The target is a cupin domain-containing protein from Actinomycetes, and the sequence used may be just one domain of it.

Target sequence: MELSRVADARSYPVPPGAQDNGGYSRVRLQGLDRTTDPGFWIALATYLPGAAANRVAGNGAAVYLVIDGELRFRGQGQDLTLERFDSVLVNEDEDEAIEVSNETIDPARMLVSHTTTESARQHQLMS

The binder is a 71-residue minibinder that meets the target with two helices.

Starting binder sequence: DFFKKFLYYKNKFRAFLAFWKGFRKIYRLIIETEEKSGSDDEKAREEIEELLIKMFRLVKAYLEILKQKFN

Predicted structure:
């Protein structure tokens, strides 16, 4: 088993096509460039008040699970507000980008679980 | 290299602005609550305590971002 401590985590580059307005941070916890790749990777994202980031759809599936605060998810014909422990699944067949924003005065955090795609491996190698 | 350095400082400043926007809003709510209630209003005191907790959580999240992204 492989340990990853969040206290040692550092943010990783924004993938091509994604936006970062500065009040957002994400760190890899498992997989990809952090630990042995089991076919998926896990990240932790933090959103300060008013922060937003586009989530670029790609080849692969992702689950976004809010662990603190609340986040608004807009895209793919939907406008959803997720509270603590709410989650959404984004399948690989959906190419439309999703905007995730914190429209509250509280910080928010979410767990991201994503299948390892060829695009993710290319981004890691190029970055 | 210059472009990477520019983006670093731009993003660090934008992180501060996000923090400050939230911090200033909480501060204004505390002041407004204090002005409405007078000196010995138990409900106003409870509201201010909740706002101070929110302020602490915001500072903690900002410091975490500084460590993760700009350290």
């Amino acid at each position: 088993m492989e340990l990853s401590r969040v206290a040692d985590a550092r943010s990783y580059p924004v993938p091509p096509g994604a936006q970062d307005n500065g009040g957002y941070s994400r760190v890899r916890l498992q997989g990809l460039d952090r630990t042995t790749d089991p076919g998926f990777w896990i990240a932790l994202a933090t959103y300060l008040p008013g922060a937003a980031a586009n989530r670029v759809a790609g080849n692969g599936a992702a689950v976004y699970l809010v662990i603190d605060g609340e986040l608004r998810f807009r895209g793919q014909g939907q406008d959803l507000t997720l509270e603590r422990f709410d989650s959404v699944l984004v399948n690989e067949d959906e190419d439309e980008a999703i905007e995730v924003s914190n429209e509250t005065i509280d910080p928010a955090r979410m767990l991201v679980s994503h299948t390892t795609t060829e695009s993710a491996r290319q981004h890691q190698l190029m970055s | 290299d210059f472009f990477k350095k520019f983006l670093y400082y731009k993003n660090k400043f934008r992180a501060f602005l996000a923090f400050w926007k939230g911090f200033r809003k909480i501060y204004r709510l505390i002041i407004e609550t204090e002005e409405k209630s007078g000196s010995d209003d138990e409900k106003a005191r409870e509201e201010i305590e909740e706002l101070l907790i929110k302020m602490f959580r915001l500072v903690k999240a900002y410091l975490e971002i500084l460590k993760q992204k700009f350290n």

The site on the target takes in a short helix and the loop after it (V6 to S11), a glycine-rich loop (D20 to G23), strand residues including Y24, S25, V27 and T46, and loop residues L48, P49 and I105 to P107. All structures and outcomes here are predictions from a model, and none has been checked by experiment. Each mutant is made from the running best and compared with it, and every substitution is in the binder.

With K67->R, in the second helix, the binder is predicted to grip the target better. The lysine hydrogen-bonds to the backbone of target A7. Arginine keeps that bond, adds bonds to the backbones of V6 and A9, and rests against A7. Its guanidinium group can serve several carbonyls at once, which probably outweighs the nearby positive charge of target R10. This mutant becomes the running best.

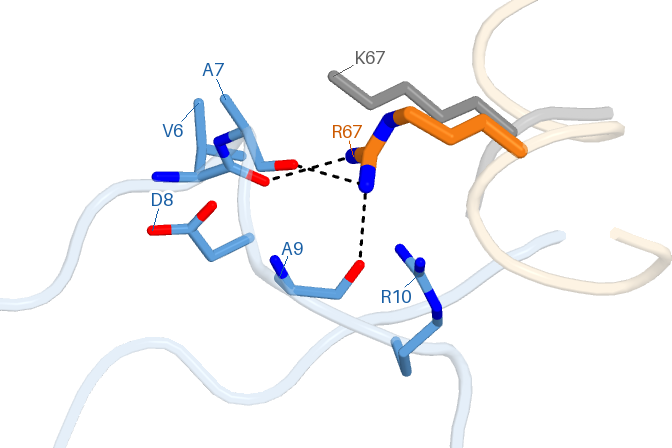
K67->R beside target V6 to R10, with the old side chain in gray, the new one in orange and target residues in blue. Each close-up shows one of several predicted models, with close polar atoms joined by dashes; the discussion ignores those that don't recur across predictions.

With A61->K installed, the binder is expected to be far inferior. The alanine, in the second helix, sits against target P107. Lysine still touches the proline but also runs up against target R109. Bringing like charges together in a spot that suits a methyl group is the likely cost, and A61 stays.

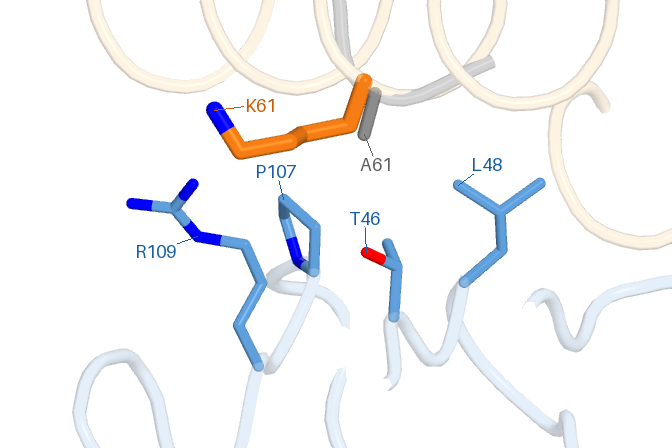
A61->K with target T46, L48, P107 and R109.

Predicted binding with N11->L worsens sharply. The asparagine, in the first helix, only grazes target D20 and G22, yet with leucine the model cannot place the binder reliably. A hydrophobic group may be unwelcome beside an aspartate and exposed backbone, though such faint contacts do little to explain so large a loss.

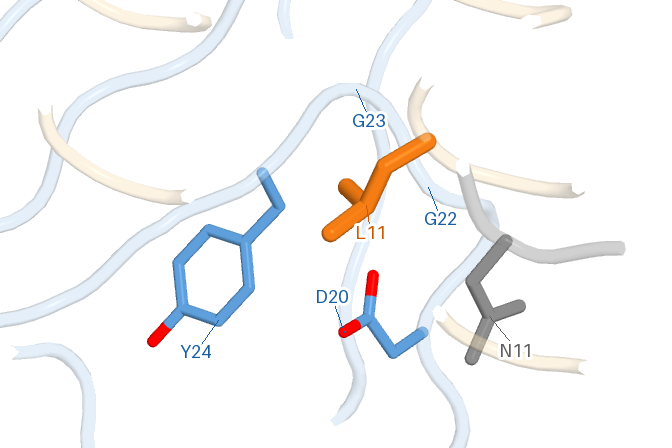
N11->L, overlaid on the earlier design's pose, with target D20, G22, G23 and Y24.

The L58->E mutant is predicted to bind much less tightly than the running best. Leucine reaches from the second helix to lie against target P49, whereas glutamate leaves the complex without a dependable arrangement. A proline ring offers a carboxylate nothing to make up for the water it would shed, so this position probably needs a nonpolar side chain.

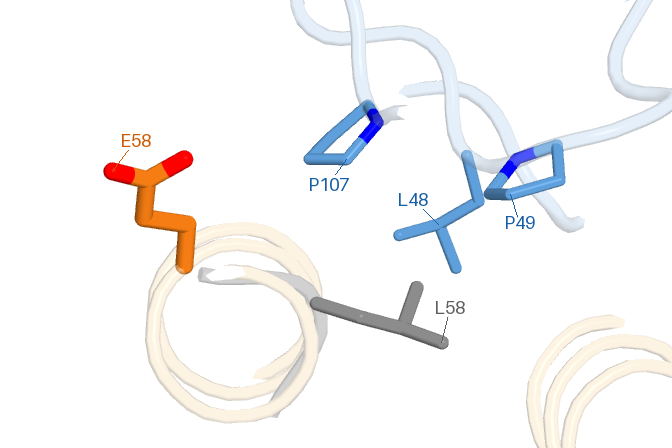
L58->E, overlaid on the earlier design's pose, with target L48, P49 and P107.

Upon Q68->L, the complex is expected to form far less readily. Near the end of the second helix, Q68 hydrogen-bonds to target S11 through its backbone, also bonds to S25, and touches V27. Leucine keeps only the V27 contact, and binder R67 next door loses its bonds to target V6 and A9 and its packing against A7. The glutamine seems to hold this end of the helix in register, something a side chain without an amide cannot do.

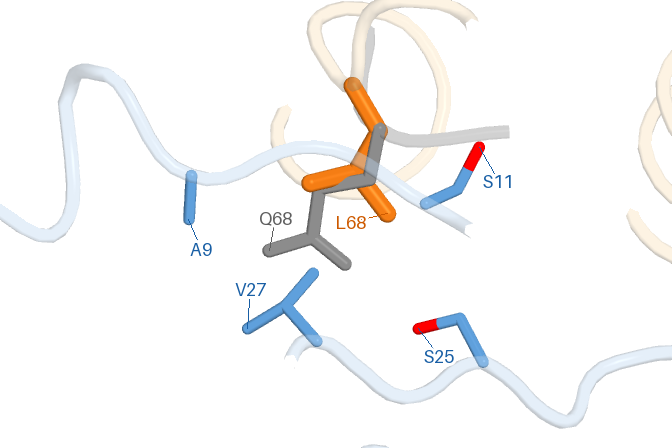
Q68->L with target A9, S11, S25 and V27.

The model says L58->Y weakens the interface. Tyrosine keeps leucine's contact with target P49 and adds L48, while binder R14 and K54 pick up contacts of their own. However, on the first helix, binder A18 loses target L48 and binder K25 loses target I105. The ring may supply the nonpolar surface that glutamate lacks but be bulky enough to nudge that helix away. L58 stays.

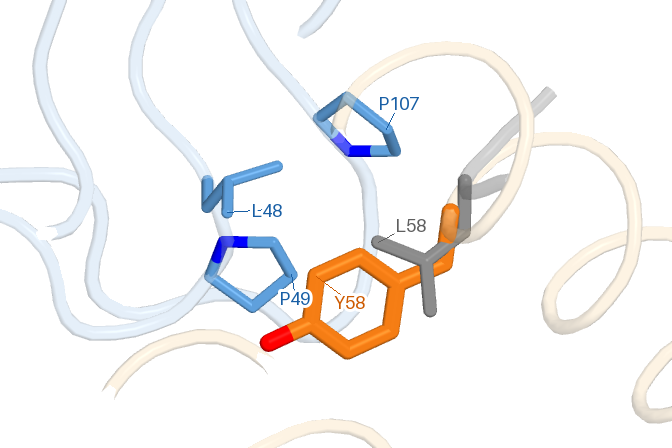
L58->Y with target L48, P49 and P107.

With E50->W, the binder is predicted to hold the target better. Neither residue at this second-helix position touches the target consistently, so the contacts do not explain the gain. Removing a negative charge or altering the binder's own packing might contribute. W50 joins R67 in the running best.

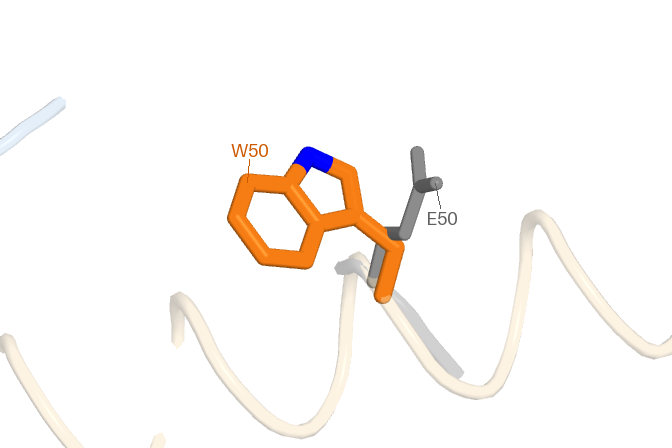
E50->W, with no target residue near enough to be drawn.

With I31->Q installed, the model expects an inferior binder. This first-helix position makes no lasting contact with the target as either residue, although binder L58 loses a contact it has with target P107 in the running best. Isoleucine may help hold the helices together, but the interface gives no clear explanation.

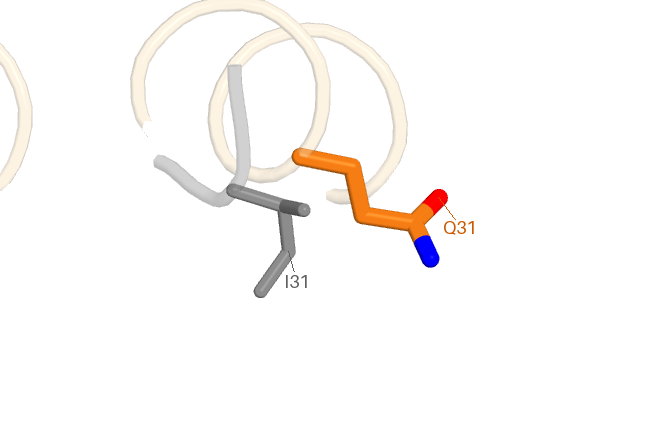
I31->Q, with no target residue near enough to be drawn.

Computed binding with K69->Y worsens. At the end of the second helix, the lysine lies against target S11, forms a salt bridge with D20 and hydrogen-bonds to the backbone of Y24. Tyrosine preserves the S11 contact and the Y24 bond and touches S25, but it cannot form the salt bridge. Binder R14 pairs with target D20 instead, and binder L58 leaves target P107. A long, flexible, positive side chain appears to suit this polar corner better than a ring.

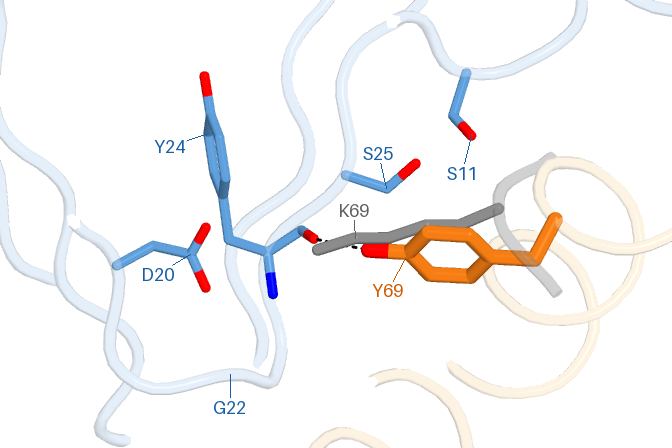
K69->Y with target S11, D20, G22, Y24 and S25.

The K69->V mutant is predicted to bind less tightly than the running best. Valine touches target S25 but gives up the lysine's contacts with S11, D20 and Y24, and binder I65 loses target S25. A short side chain with no hydrogen-bond donor presumably cannot replace the lysine's reach or chemistry.

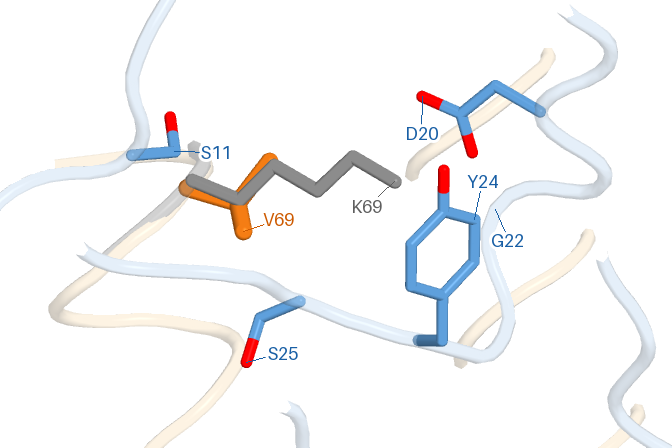
K69->V with target S11, D20, G22, Y24 and S25.

Upon K54->L, the complex is expected to form less readily. The lysine, in the second helix, makes a salt bridge with target D106, while leucine merely leans on I105 and D106. The binder shifts: its R14 gains contacts with target D20 and G22, but its R67 loses target A7 and its L58 loses P107. The charge pair probably helps fix the position of the whole helix.

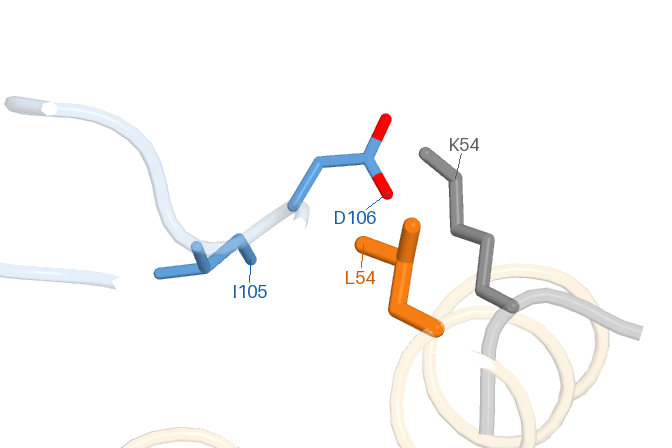
K54->L with target I105 and D106.

The model says K69->I greatly weakens the interface. Isoleucine only brushes target S11, and the lysine's salt bridge to D20 and hydrogen bond to Y24 are gone. Binder L58 again leaves target P107, and new contacts from binder R14 and K54 do not compensate. Unlike valine, isoleucine finds no purchase on target S25, which may be why it fares worse.

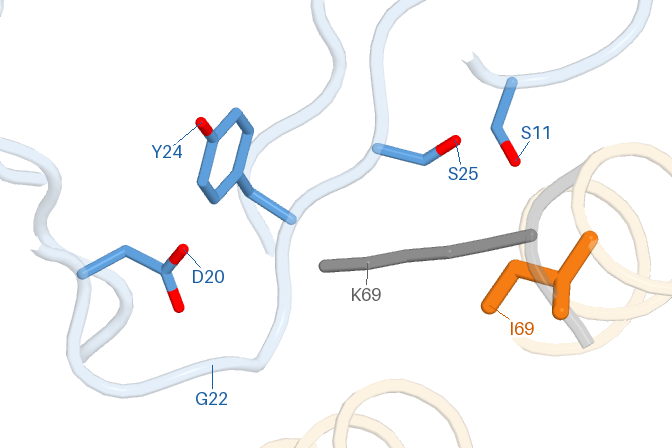
K69->I with target S11, D20, G22, Y24 and S25.

With K69->L, the binder is predicted to grip the target far worse. Leucine also just skims target S11 and makes none of the lysine's polar contacts, while binder R14 takes over target D20 and binder L58 loses P107. All the uncharged replacements fall short, and those that touch target S25 lose less. The likeliest reading is that the position favors a long hydrogen-bond donor, with packing only a partial substitute. K69 is kept.

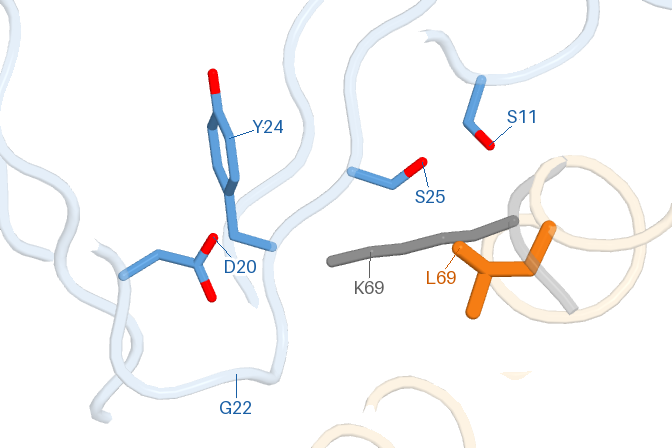
K69->L with target S11, D20, G22, Y24 and S25.

With A15->G installed, the binder is expected to be inferior. Both residues make only glancing contact from the first helix to target G22, G23 and L48, and the mutant loses the contact between binder L58 and target P107. Little changes locally, so the cost may come from glycine's tendency to loosen a helix.

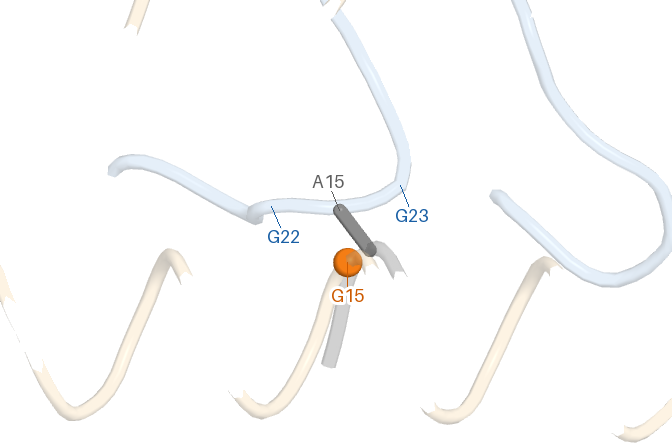
A15->G with target G22 and G23.

Predicted binding with R57->F worsens severely. The arginine, in the second helix, is only at the fringe of target P107, but with phenylalanine no trustworthy complex emerges. Losing a positive charge near target D106 could matter, as could the rigid ring, though the contacts do not settle it.

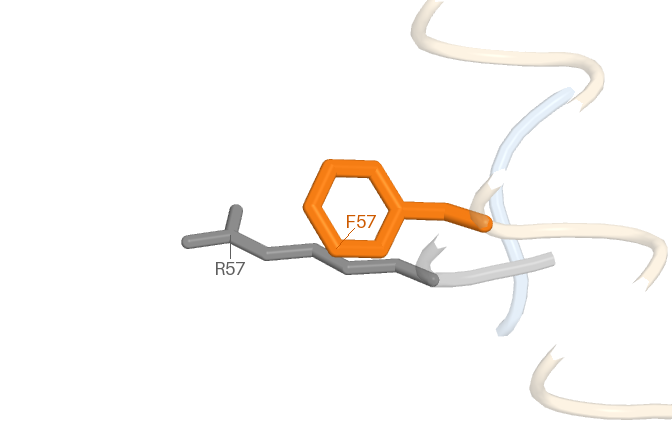
R57->F, with no target residue near enough to be drawn.

The mutant combining A18->V, G22->A and L52->E is predicted to bind more tightly than the running best. On the first helix, valine keeps alanine's contact with target L48 and extends to N21 and G23. Binder A22 settles against target P49, which the glycine scarcely reached. Position 52, on the second helix, has no regular target contact before or after. Elsewhere, binder R14 gains a hydrogen bond to the backbone of target D20, and binder K54 gains contact with I105.

Slightly larger nonpolar groups plausibly fill gaps along the first helix, but no single substitution can be credited. The gain comes even though binder L58 loses target P107 and binder K69 loses its salt bridge to D20, so neither contact seems essential, and their loss may not fully explain the earlier setbacks. All three substitutions enter the running best.

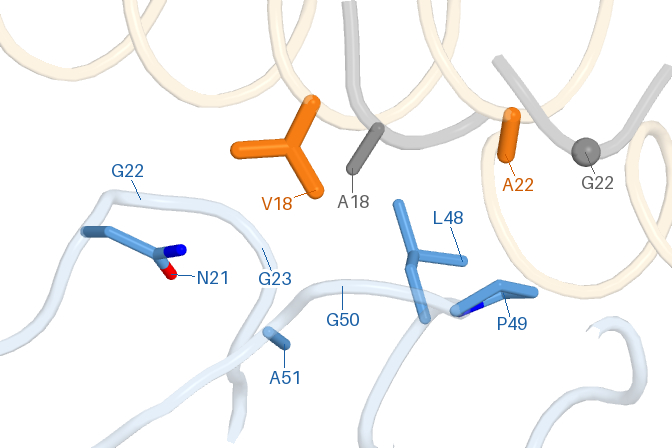
A18->V and G22->A with target N21 to G23 and L48 to A51.

Upon N71->G, the complex is expected to form about as readily. The asparagine, in the binder's tail, hardly meets target R10, while glycine hydrogen-bonds to it through the backbone. A bond from a mobile, exposed chain end is probably worth little, and N71 stays.

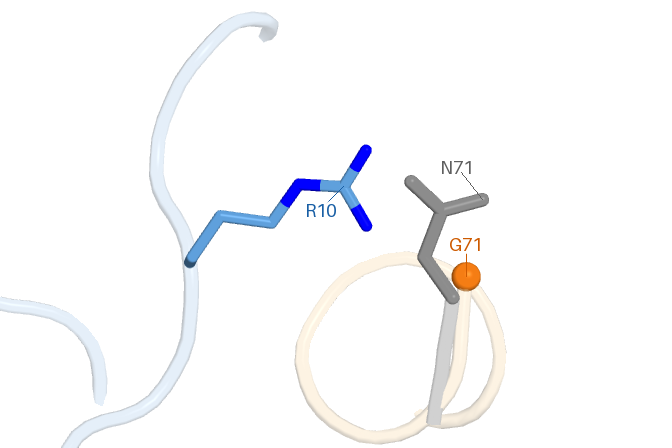
N71->G with target R10.

The model says K60->A leaves the interface about as strong. Neither residue at this second-helix position engages the target steadily, which fits the neutral result. The running best keeps K60.

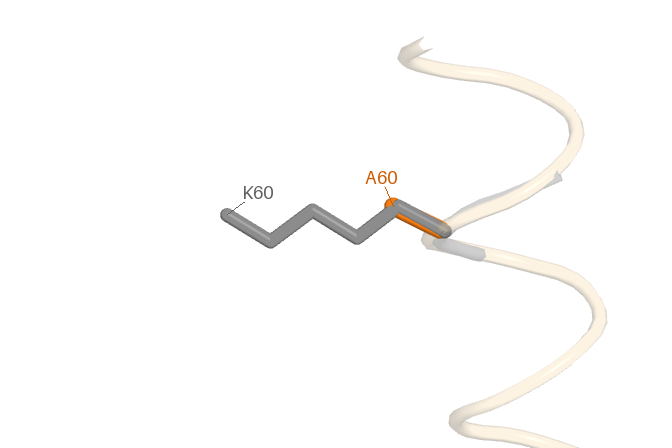
K60->A, with no target residue near enough to be drawn.

The best design overall carries A18->V, G22->A, E50->W, L52->E and K67->R. It is predicted to bind far better than the starting design, and its interface is modelled with confidence.

Final binder sequence: DFFKKFLYYKNKFRAFLVFWKAFRKIYRLIIETEEKSGSDDEKAREEIEWLEIKMFRLVKAYLEILRQKFN

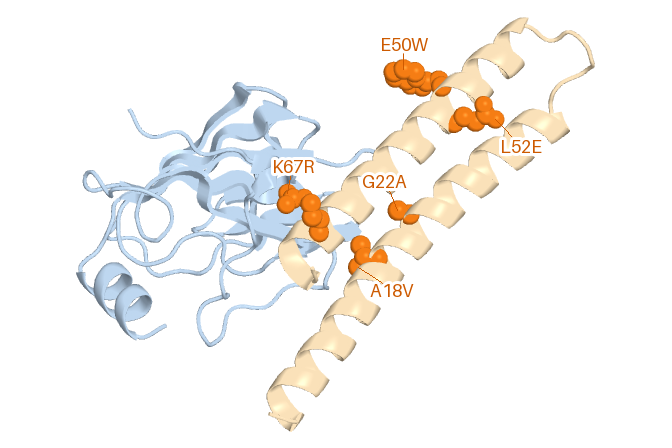
The whole final complex, with the target in pale blue, the binder in pale orange and the side chains that differ from the start as orange spheres.

The predictions favor a nonpolar center with polar anchors on either side. In the center, binder V18, A22, L58, Y62 and I65 cover the surface around target L48 and P49, and binder A61 meets target P107. Position 58 does best with leucine rather than an acid or a large ring, and position 61 with alanine rather than a lysine that approaches target R109.

At one edge, the predictions favor hydrogen bonding from the end of the second helix: arginine at 67 for the backbone of target V6, A7 and A9, glutamine at 68 for target S11 and S25, and lysine at 69 for the backbone of target Y24. Binder R14 adds a bond to the backbone of target D20. At the other edge, lysine at 54 pairs with target D106 and, along with binder K25, touches target I105.

The changes to avoid are hydrophobic replacements at binder positions 54, 68 and 69, leucine at 11, phenylalanine at 57, glycine at 15 and glutamine at 31. Tryptophan at 50 is favored for reasons the contacts do not reveal, while positions 60 and 71 tolerate the smaller residues tried there.